# Side-chain swaps in a minibinder against a plasmid stabilization protein

The target was a plasmid stabilization protein from Actinomycetes.

Target sequence: MSRYRVEIDNEAIKQIKKLDRPIRERVLAAIEALADDPRPDGCVKLKPGKLNLYRIRVGAYRIRYEVQDGILLVLVLKAGPPGQVYDDL

Starting binder sequence: SQHMVLFKEGAPPDSDDGIIYNAFRKVMSFDLSKDEIRKVQAEAMEKARDSPKARAMLQNMFNRMMQ

Here is the predicted structure of the unmutated complex.
Amino acid sequence: MSRYRVEIDNEAIKQIKKLDRPIRERVLAAIEALADDPRPDGCVKLKPGKLNLYRIRVGAYRIRYEVQDGILLVLVLKAGPPGQVYDDL
Amino acid sequence: SQHMVLFKEGAPPDSDDGIIYNAFRKVMSFDLSKDEIRKVQAEAMEKARDSPKARAMLQNMFNRMMQ
């Protein structure tokens, strides 16, 4: 049962499309699961944010996203290997 | 950056959300040729013929994914 709308930034879309198909499917599935639970086990709240910025890991890849609880929105910002998903804060 | 909407899994397949999600997953999950992507787009646009908002979202999504 989904409670959140998930949106994906254009840069994250480009990053996801570059992934090999097996890991791409796992990343897409993990992103879709954020609609049901935006703070799953293993998520990391990024510091030092006033923003609700989070990161989850899918294999060797990191998915960075923002959660706006007031409007039930998850915004996926980046999806890449370590060192390509930078902490903006 | 502008972002593309990915609605939740399980939306009714004929709803705006369901149409957009299904098209997104077809293109993102499979390594489709450009001709196959155009067919997915045409099919989704026809399903959304009565929703200008859904058609605009579909157009934006396909423009980005075919870059």

Every binding outcome here was judged from a predicted structure, so both were computed rather than measured.

## The first helix and the binder's loops

Let's talk about swapping binder methionine 28 to serine. It hurt predicted binding. From the first helix, Met28 had nestled against target Ile13, Ile16, Lys17 and Leu28, while its backbone hydrogen-bonded to target Arg24. The serine candidate could not be placed reliably, probably because a small polar group left this largely nonpolar patch unfilled. The starting design remained the parent sequence, the best so far and the basis for the next swap.

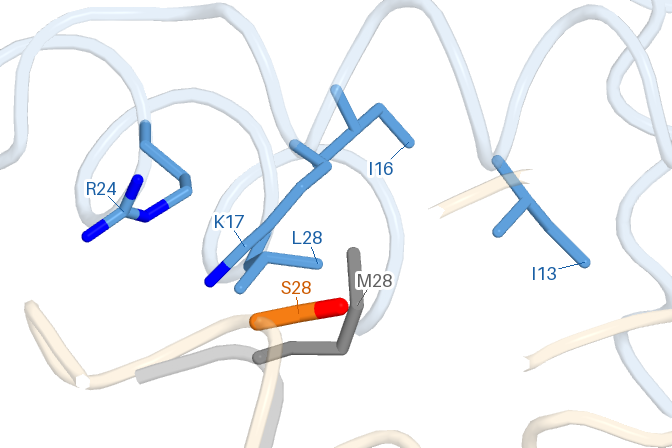
Methionine 28 to serine beside target Ile13, Ile16, Lys17, Arg24 and Leu28, with the old side chain gray, the new one orange and target residues blue. Throughout, dashed lines are the polar contacts of just the one model drawn; the text follows the consensus of the predictions, so the two can differ.

Changing aspartate 31 to glutamate in the binder produced looser modelled binding than the parent sequence. Asp31, in the loop after the first helix, had formed a salt bridge with target Arg24. Glutamate kept the charge and added one methylene, yet the bound arrangement became uncertain, suggesting that reach mattered here.

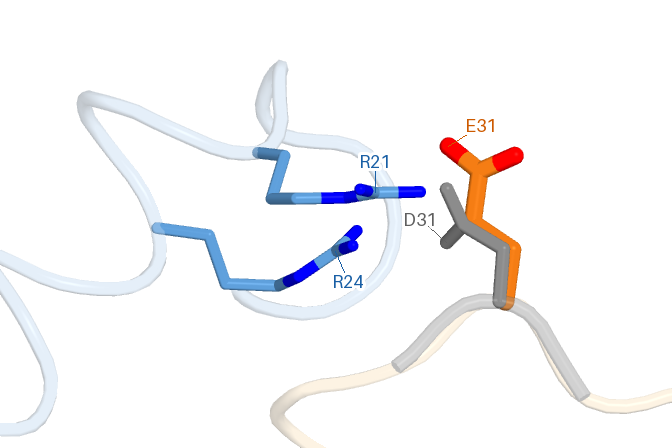
Aspartate 31 to glutamate, with target Arg21 and Arg24.

Our model suggested that swapping binder glutamine 2 to tyrosine did not appreciably affect recognition of the target. Gln2, in the N-terminal loop, had shared a backbone hydrogen bond with target Asn10, whereas tyrosine only grazed target Asp9 and Asn10. That bond apparently contributed little, and the swap was not kept.

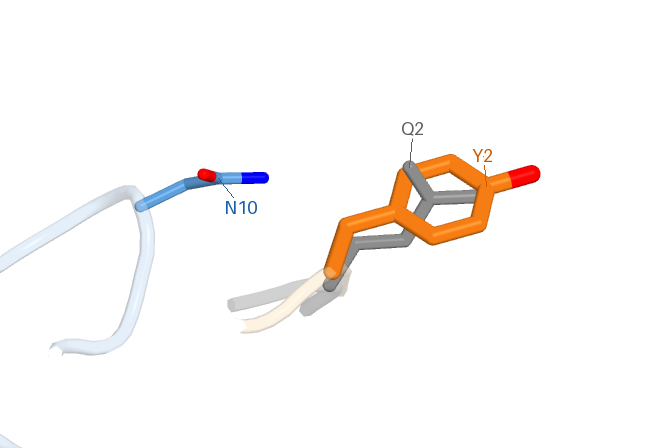
Glutamine 2 to tyrosine, with target Asn10.

Predicted affinity following the swap of binder methionine 28 to glycine fell far below that of the parent sequence. No side chain remained to cover target Ile13, Ile16, Lys17 and Leu28, and no dependable complex emerged. Glycine also tends to destabilize helices, which may explain why it cost more than serine.

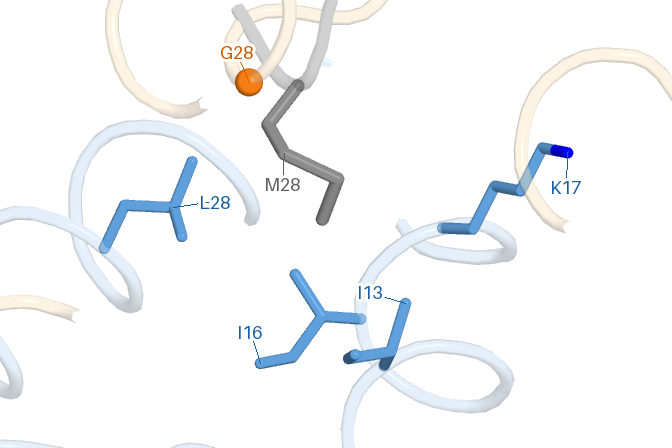
Methionine 28 to glycine, with target Ile13, Ile16, Lys17 and Leu28.

The next candidate paired binder lysine 8 to leucine with aspartate 31 to arginine. Together they hurt predicted binding. Lys8, in the loop after the strand, had only brushed target Ala35, while Asp31 had paired with target Arg24. Setting one arginine against another was a plausible cause, but the binder's placement was unreliable and neither swap was tested alone.

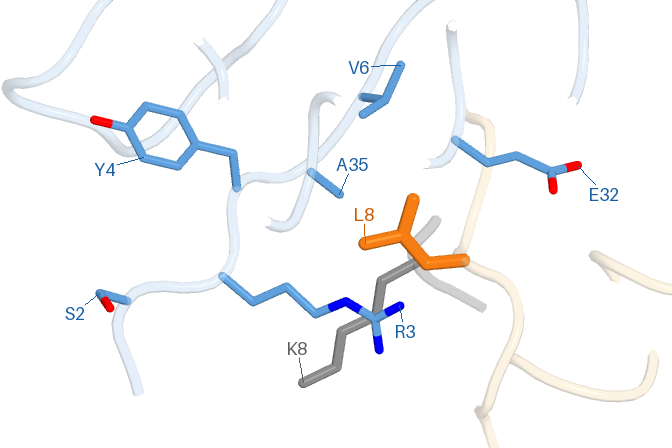
Lysine 8 to leucine, with target Ser2, Arg3, Tyr4, Val6, Glu32 and Ala35.

Changing arginine 25 to histidine in the binder produced computed binding roughly equivalent to the parent sequence. From the first helix, Arg25 had formed salt bridges with target Glu25 and Glu32 and leaned on target Leu28. Histidine held no lasting contact. Nearby, binder Val27 and Asp31 gained packing against target Lys17 and Arg21, respectively, while binder Ser29 and Phe30 lost contacts. The salt bridges seemed dispensable, though arginine was retained.

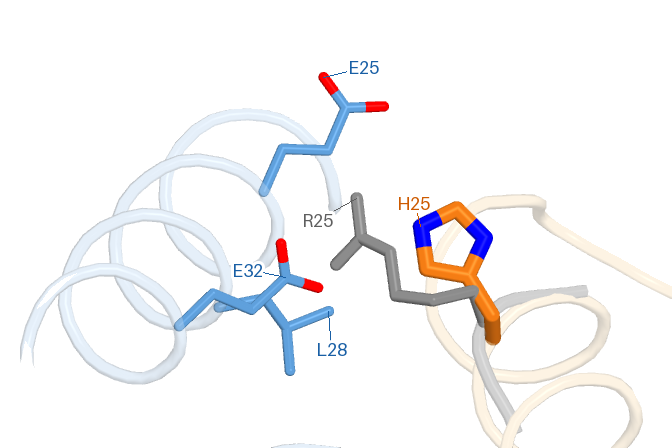
Arginine 25 to histidine, with target Glu25, Leu28 and Glu32.

Our model suggested that swapping binder methionine 28 to tyrosine hindered recognition. Methionine's fit against target Ile13, Ile16, Lys17 and Leu28 gave way to an uncertain complex. Since smaller residues had also fared worse, the patch seemed to need filling, but by something more pliable than a hydroxyl-bearing ring.

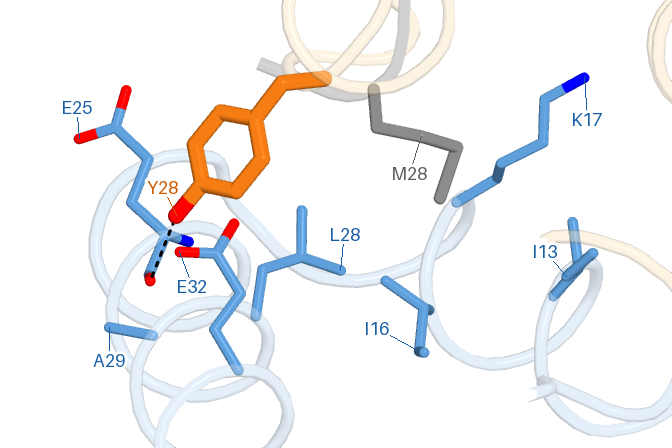
Methionine 28 to tyrosine, with target Ile13, Ile16, Lys17, Glu25, Leu28, Ala29 and Glu32.

## Around the target's N-terminus and Glu32

Predicted affinity increased over the parent sequence following the swap of binder glutamate 9 to isoleucine. Glu9, in the loop after the strand, had held a negative charge close to target Glu32. Isoleucine instead rested against that residue, and its backbone hydrogen-bonded with target Ser2. Binder Lys8 also settled against target Met1 and Arg5, although binder Gln2 and His3 lost contacts with target Asn10 and Asp9. Relieving the repulsion probably let the loop approach. This candidate became the parent sequence.

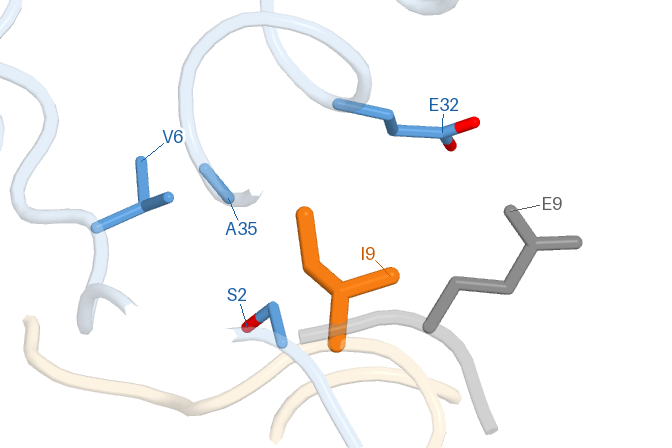
Glutamate 9 to isoleucine, with target Ser2, Val6, Glu32 and Ala35.

Let's turn to binder isoleucine 9 to methionine. It left predicted binding about the same. Methionine preserved the bonds to target Ser2 and the packing against target Glu32, and the backbone of binder Val27 gained a hydrogen bond to target Lys17. Being uncharged and nonpolar appeared to matter more than exact shape. Isoleucine stayed.

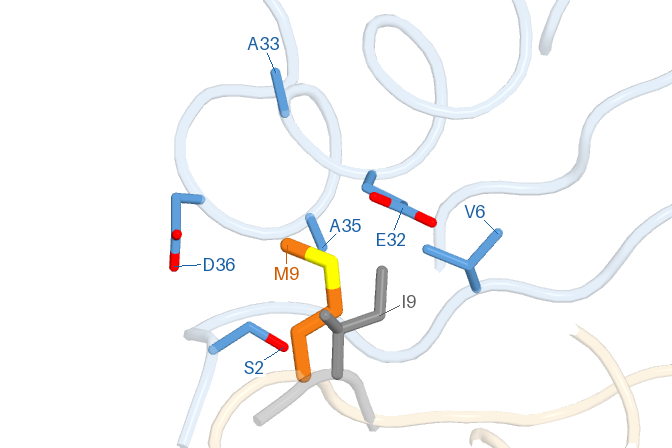
Isoleucine 9 to methionine, with target Ser2, Val6, Glu32, Ala33, Ala35 and Asp36.

Changing aspartate 17 to phenylalanine in the binder's first helix produced modelled binding on a par with the parent sequence. A salt bridge to target Arg5 disappeared, and the ring found no stable partner. Elsewhere, binder Phe7 gained contact with target Ile8, and binder Ser29 lost its hydrogen bond to target Arg21. Surface salt bridges compete with water, which may be why this one was expendable. The swap was not carried forward.

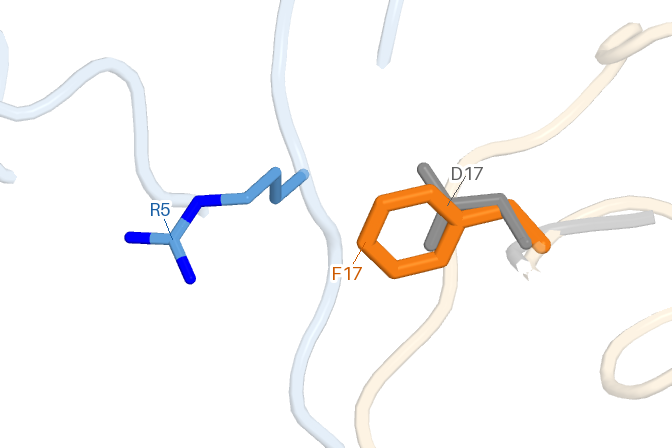
Aspartate 17 to phenylalanine, with target Arg5.

Our model suggested that binder phenylalanine 7 to tyrosine, combined with alanine 11 to glycine, hindered recognition. In the parent sequence, strand residue Phe7 had lain against target Val6 and paired with its backbone, while loop residue Ala11 had touched target Met1. Tyrosine lay against target Arg5 instead, glycine made no lasting contact, and binder Ile9 lost its backbone pairing with target Ser2. Either the added hydroxyl or a more flexible loop could have unsettled this stretch.

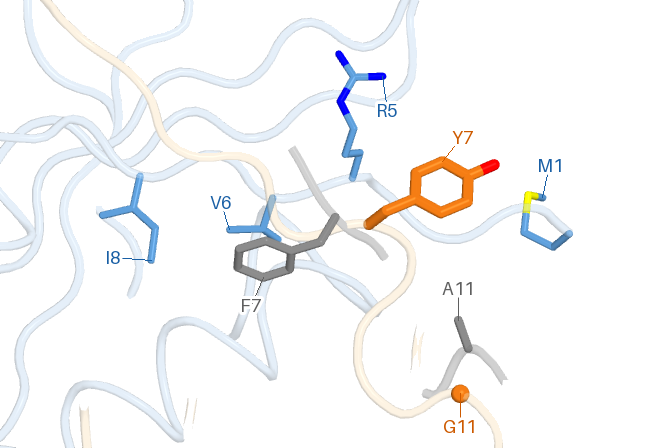
Phenylalanine 7 to tyrosine and alanine 11 to glycine, with target Met1, Arg5, Val6 and Ile8.

## The target's helices and adjoining strand

Computed affinity decreased relative to the parent sequence following the swap of binder methionine 28 to phenylalanine. The ring met the same target residues, Ile13, Ile16, Lys17 and Leu28, and the backbone bond to target Arg24 survived. Binder Gln2 and Met4 even regained backbone bonds to the target, so the contacts did not explain the loss. As with tyrosine, a rigid ring may have fitted less comfortably than a flexible chain.

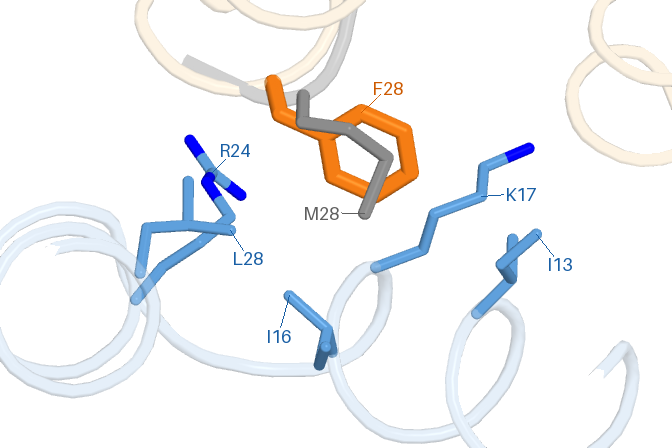
Methionine 28 to phenylalanine, with target Ile13, Ile16, Lys17, Arg24 and Leu28.

Next came binder histidine 3 to lysine. It made little difference to predicted binding. His3, in the N-terminal loop, had rested on target Glu7, but lysine found no consistent partner despite its complementary charge. Binder Lys8 gained a hydrogen bond to target Ser2, while binder Ser29 lost one to target Arg21. Histidine was retained.

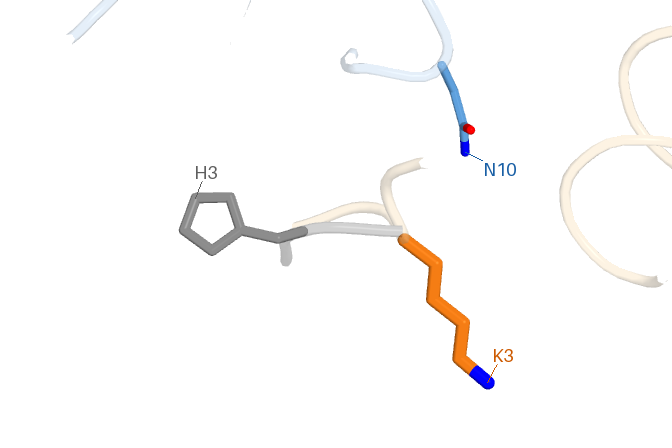
Histidine 3 to lysine near target Asn10, with the old binder laid onto the new pose.

Changing both isoleucine 9 to methionine and isoleucine 37 to valine in the binder produced modelled binding similar to the parent sequence. Methionine again engaged target Ser2 and Glu32. In the second helix, Ile37 had only skimmed target Lys17, so the shorter valine presumably gave up little in losing that touch. Binder Met4 gained contacts with target Ile8 and Ile13 without evident benefit, and neither swap was kept.

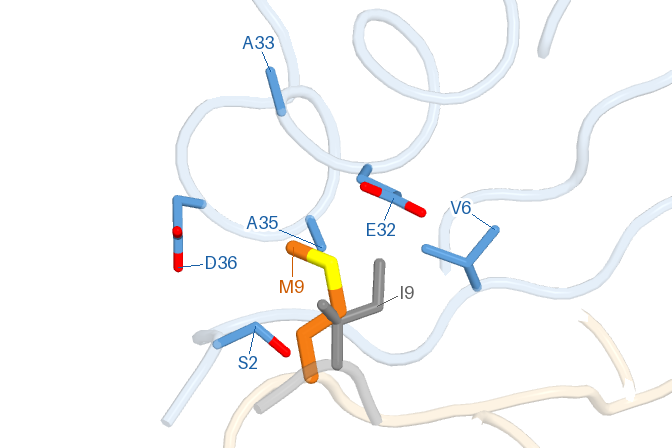
Isoleucine 9 to methionine, with target Ser2, Val6, Glu32, Ala33, Ala35 and Asp36.

Our model suggested that binder methionine 4 to threonine, together with arginine 64 to alanine, greatly enhanced recognition. In the parent sequence, strand residue Met4 had scarcely reached target Glu7. Threonine hydrogen-bonded to it and fitted against target Glu7, Ile8 and Asp9. In the third helix, Ala64 kept arginine's contact with target Asn10 and added target Ile13. The backbones of binder Gln2 and His3 also bonded to target Asn10, although binder Tyr21 and Ser29 lost contacts.

Threonine suits strands, and the small alanine may have let the helix sit closer, but their contributions could not be separated. Both joined Ile9 in the new parent sequence.

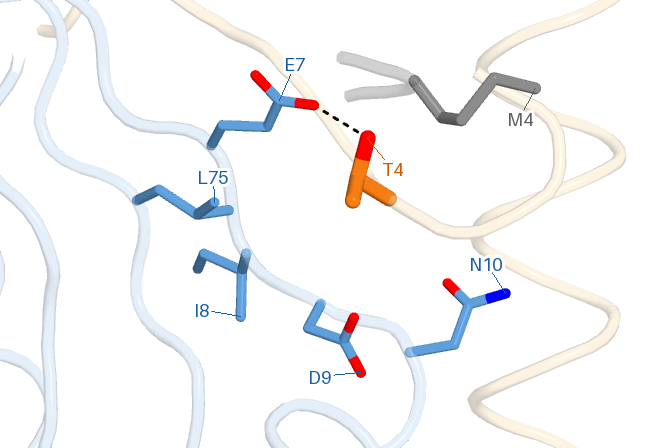
Methionine 4 to threonine, with target Glu7, Ile8, Asp9, Asn10 and Leu75.

Predicted affinity following the swap of binder phenylalanine 24 to isoleucine dropped sharply from that of the parent sequence. The ring had extended from the first helix to target Ile8 and Leu28, and isoleucine held neither. Binder Arg25 also lost its packing against target Leu28, and new contacts from binder Ser29 and Met65 did not compensate. Though still hydrophobic, the shorter, branched side chain apparently could not span the target's strand and helix.

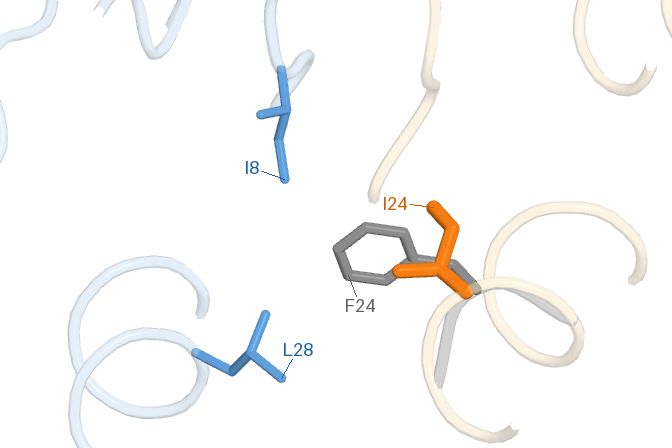
Phenylalanine 24 to isoleucine, with target Ile8 and Leu28.

## Beside target Arg5

Let's talk about binder leucine 6 to serine. It helped predicted binding. In the starting design, this strand residue had faced target Ile8, but in the current parent sequence it lay against target Arg5 and Glu7, consistent with a shift in strand pairing. Serine kept the contact with Glu7 and hydrogen-bonded to Arg5, so a small hydroxyl group probably suited these charged neighbors better. Binder Tyr21 regained packing against target Glu32, while binder Phe7 and Lys8 lost some packing. Ser6 entered the parent sequence.

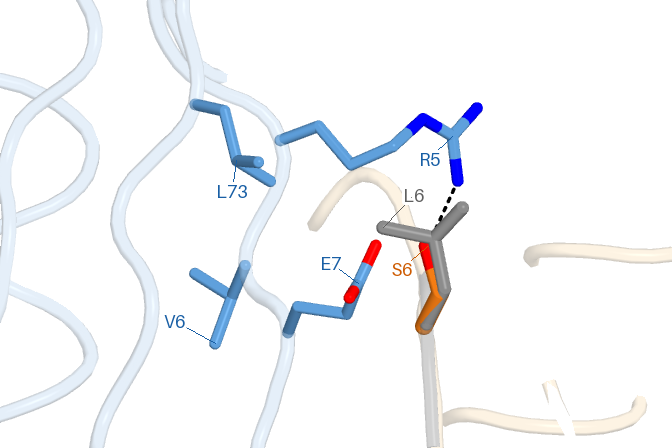
Leucine 6 to serine, with target Arg5, Val6, Glu7 and Leu73.

Changing lysine 8 to asparagine in the binder produced computed binding about equal to the parent sequence. Lysine had hydrogen-bonded to the backbone of target Ser2 and lain along target Tyr4 and Arg5. Asparagine touched target Met1 and Arg5 and hydrogen-bonded to the latter, while binder Tyr21 lost its packing against target Glu32. One set of polar contacts seemed to replace another, and lysine stayed.

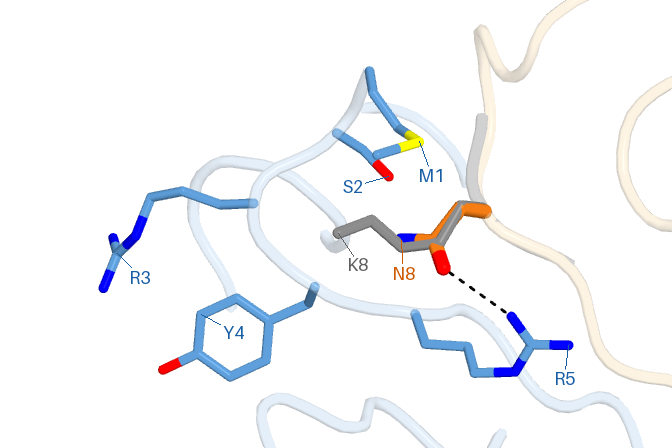
Lysine 8 to asparagine, with target Met1, Ser2, Arg3, Tyr4 and Arg5.

## The whole interface

The best candidate carried methionine 4 to threonine, leucine 6 to serine, glutamate 9 to isoleucine and arginine 64 to alanine. It was predicted to bind far better than the starting design, and its interface was modelled with confidence.

Final binder sequence: SQHTVSFKIGAPPDSDDGIIYNAFRKVMSFDLSKDEIRKVQAEAMEKARDSPKARAMLQNMFNAMMQ

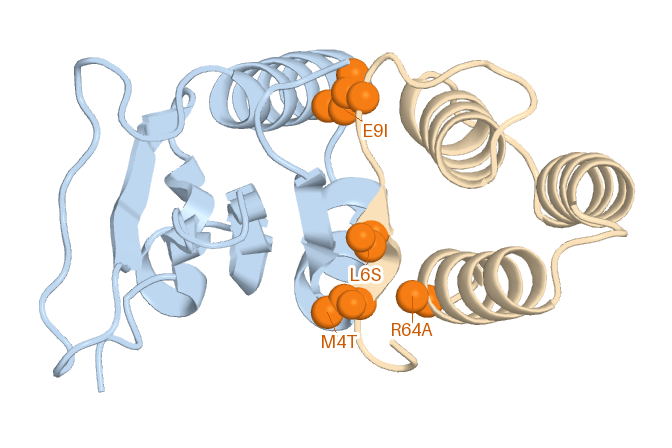
The final complex, with the target pale blue, the binder pale orange and the side chains that differ from the start as orange spheres.

The predictions favored a binder whose strand paired with the target's, binder Val5 with target Ile8 and binder Phe7 with target Val6. Small hydroxyl-bearing side chains at binder positions 4 and 6 suited target Glu7 and Arg5, although Thr4 was only assessed together with Ala64. At binder position 9, they favored an uncharged, nonpolar residue, isoleucine or methionine, beside target Glu32.

On the binder's first helix, they favored aromatic Phe24 over target Ile8 and Leu28, and flexible Met28 in the patch around target Ile13 and Ile16. Just beyond it, the short acid Asp31 suited target Arg24. Binder positions 2, 3, 17 and 25 tolerated the swaps tried, and position 8 accepted asparagine.

The modelled results argued against glutamate at binder positions 9 and 31, isoleucine at 24, very small or aromatic residues at 28, and leucine at 6 when it faced the target's charged side chains. They also disfavored the binder combinations of Tyr7 with Gly11 and Leu8 with Arg31.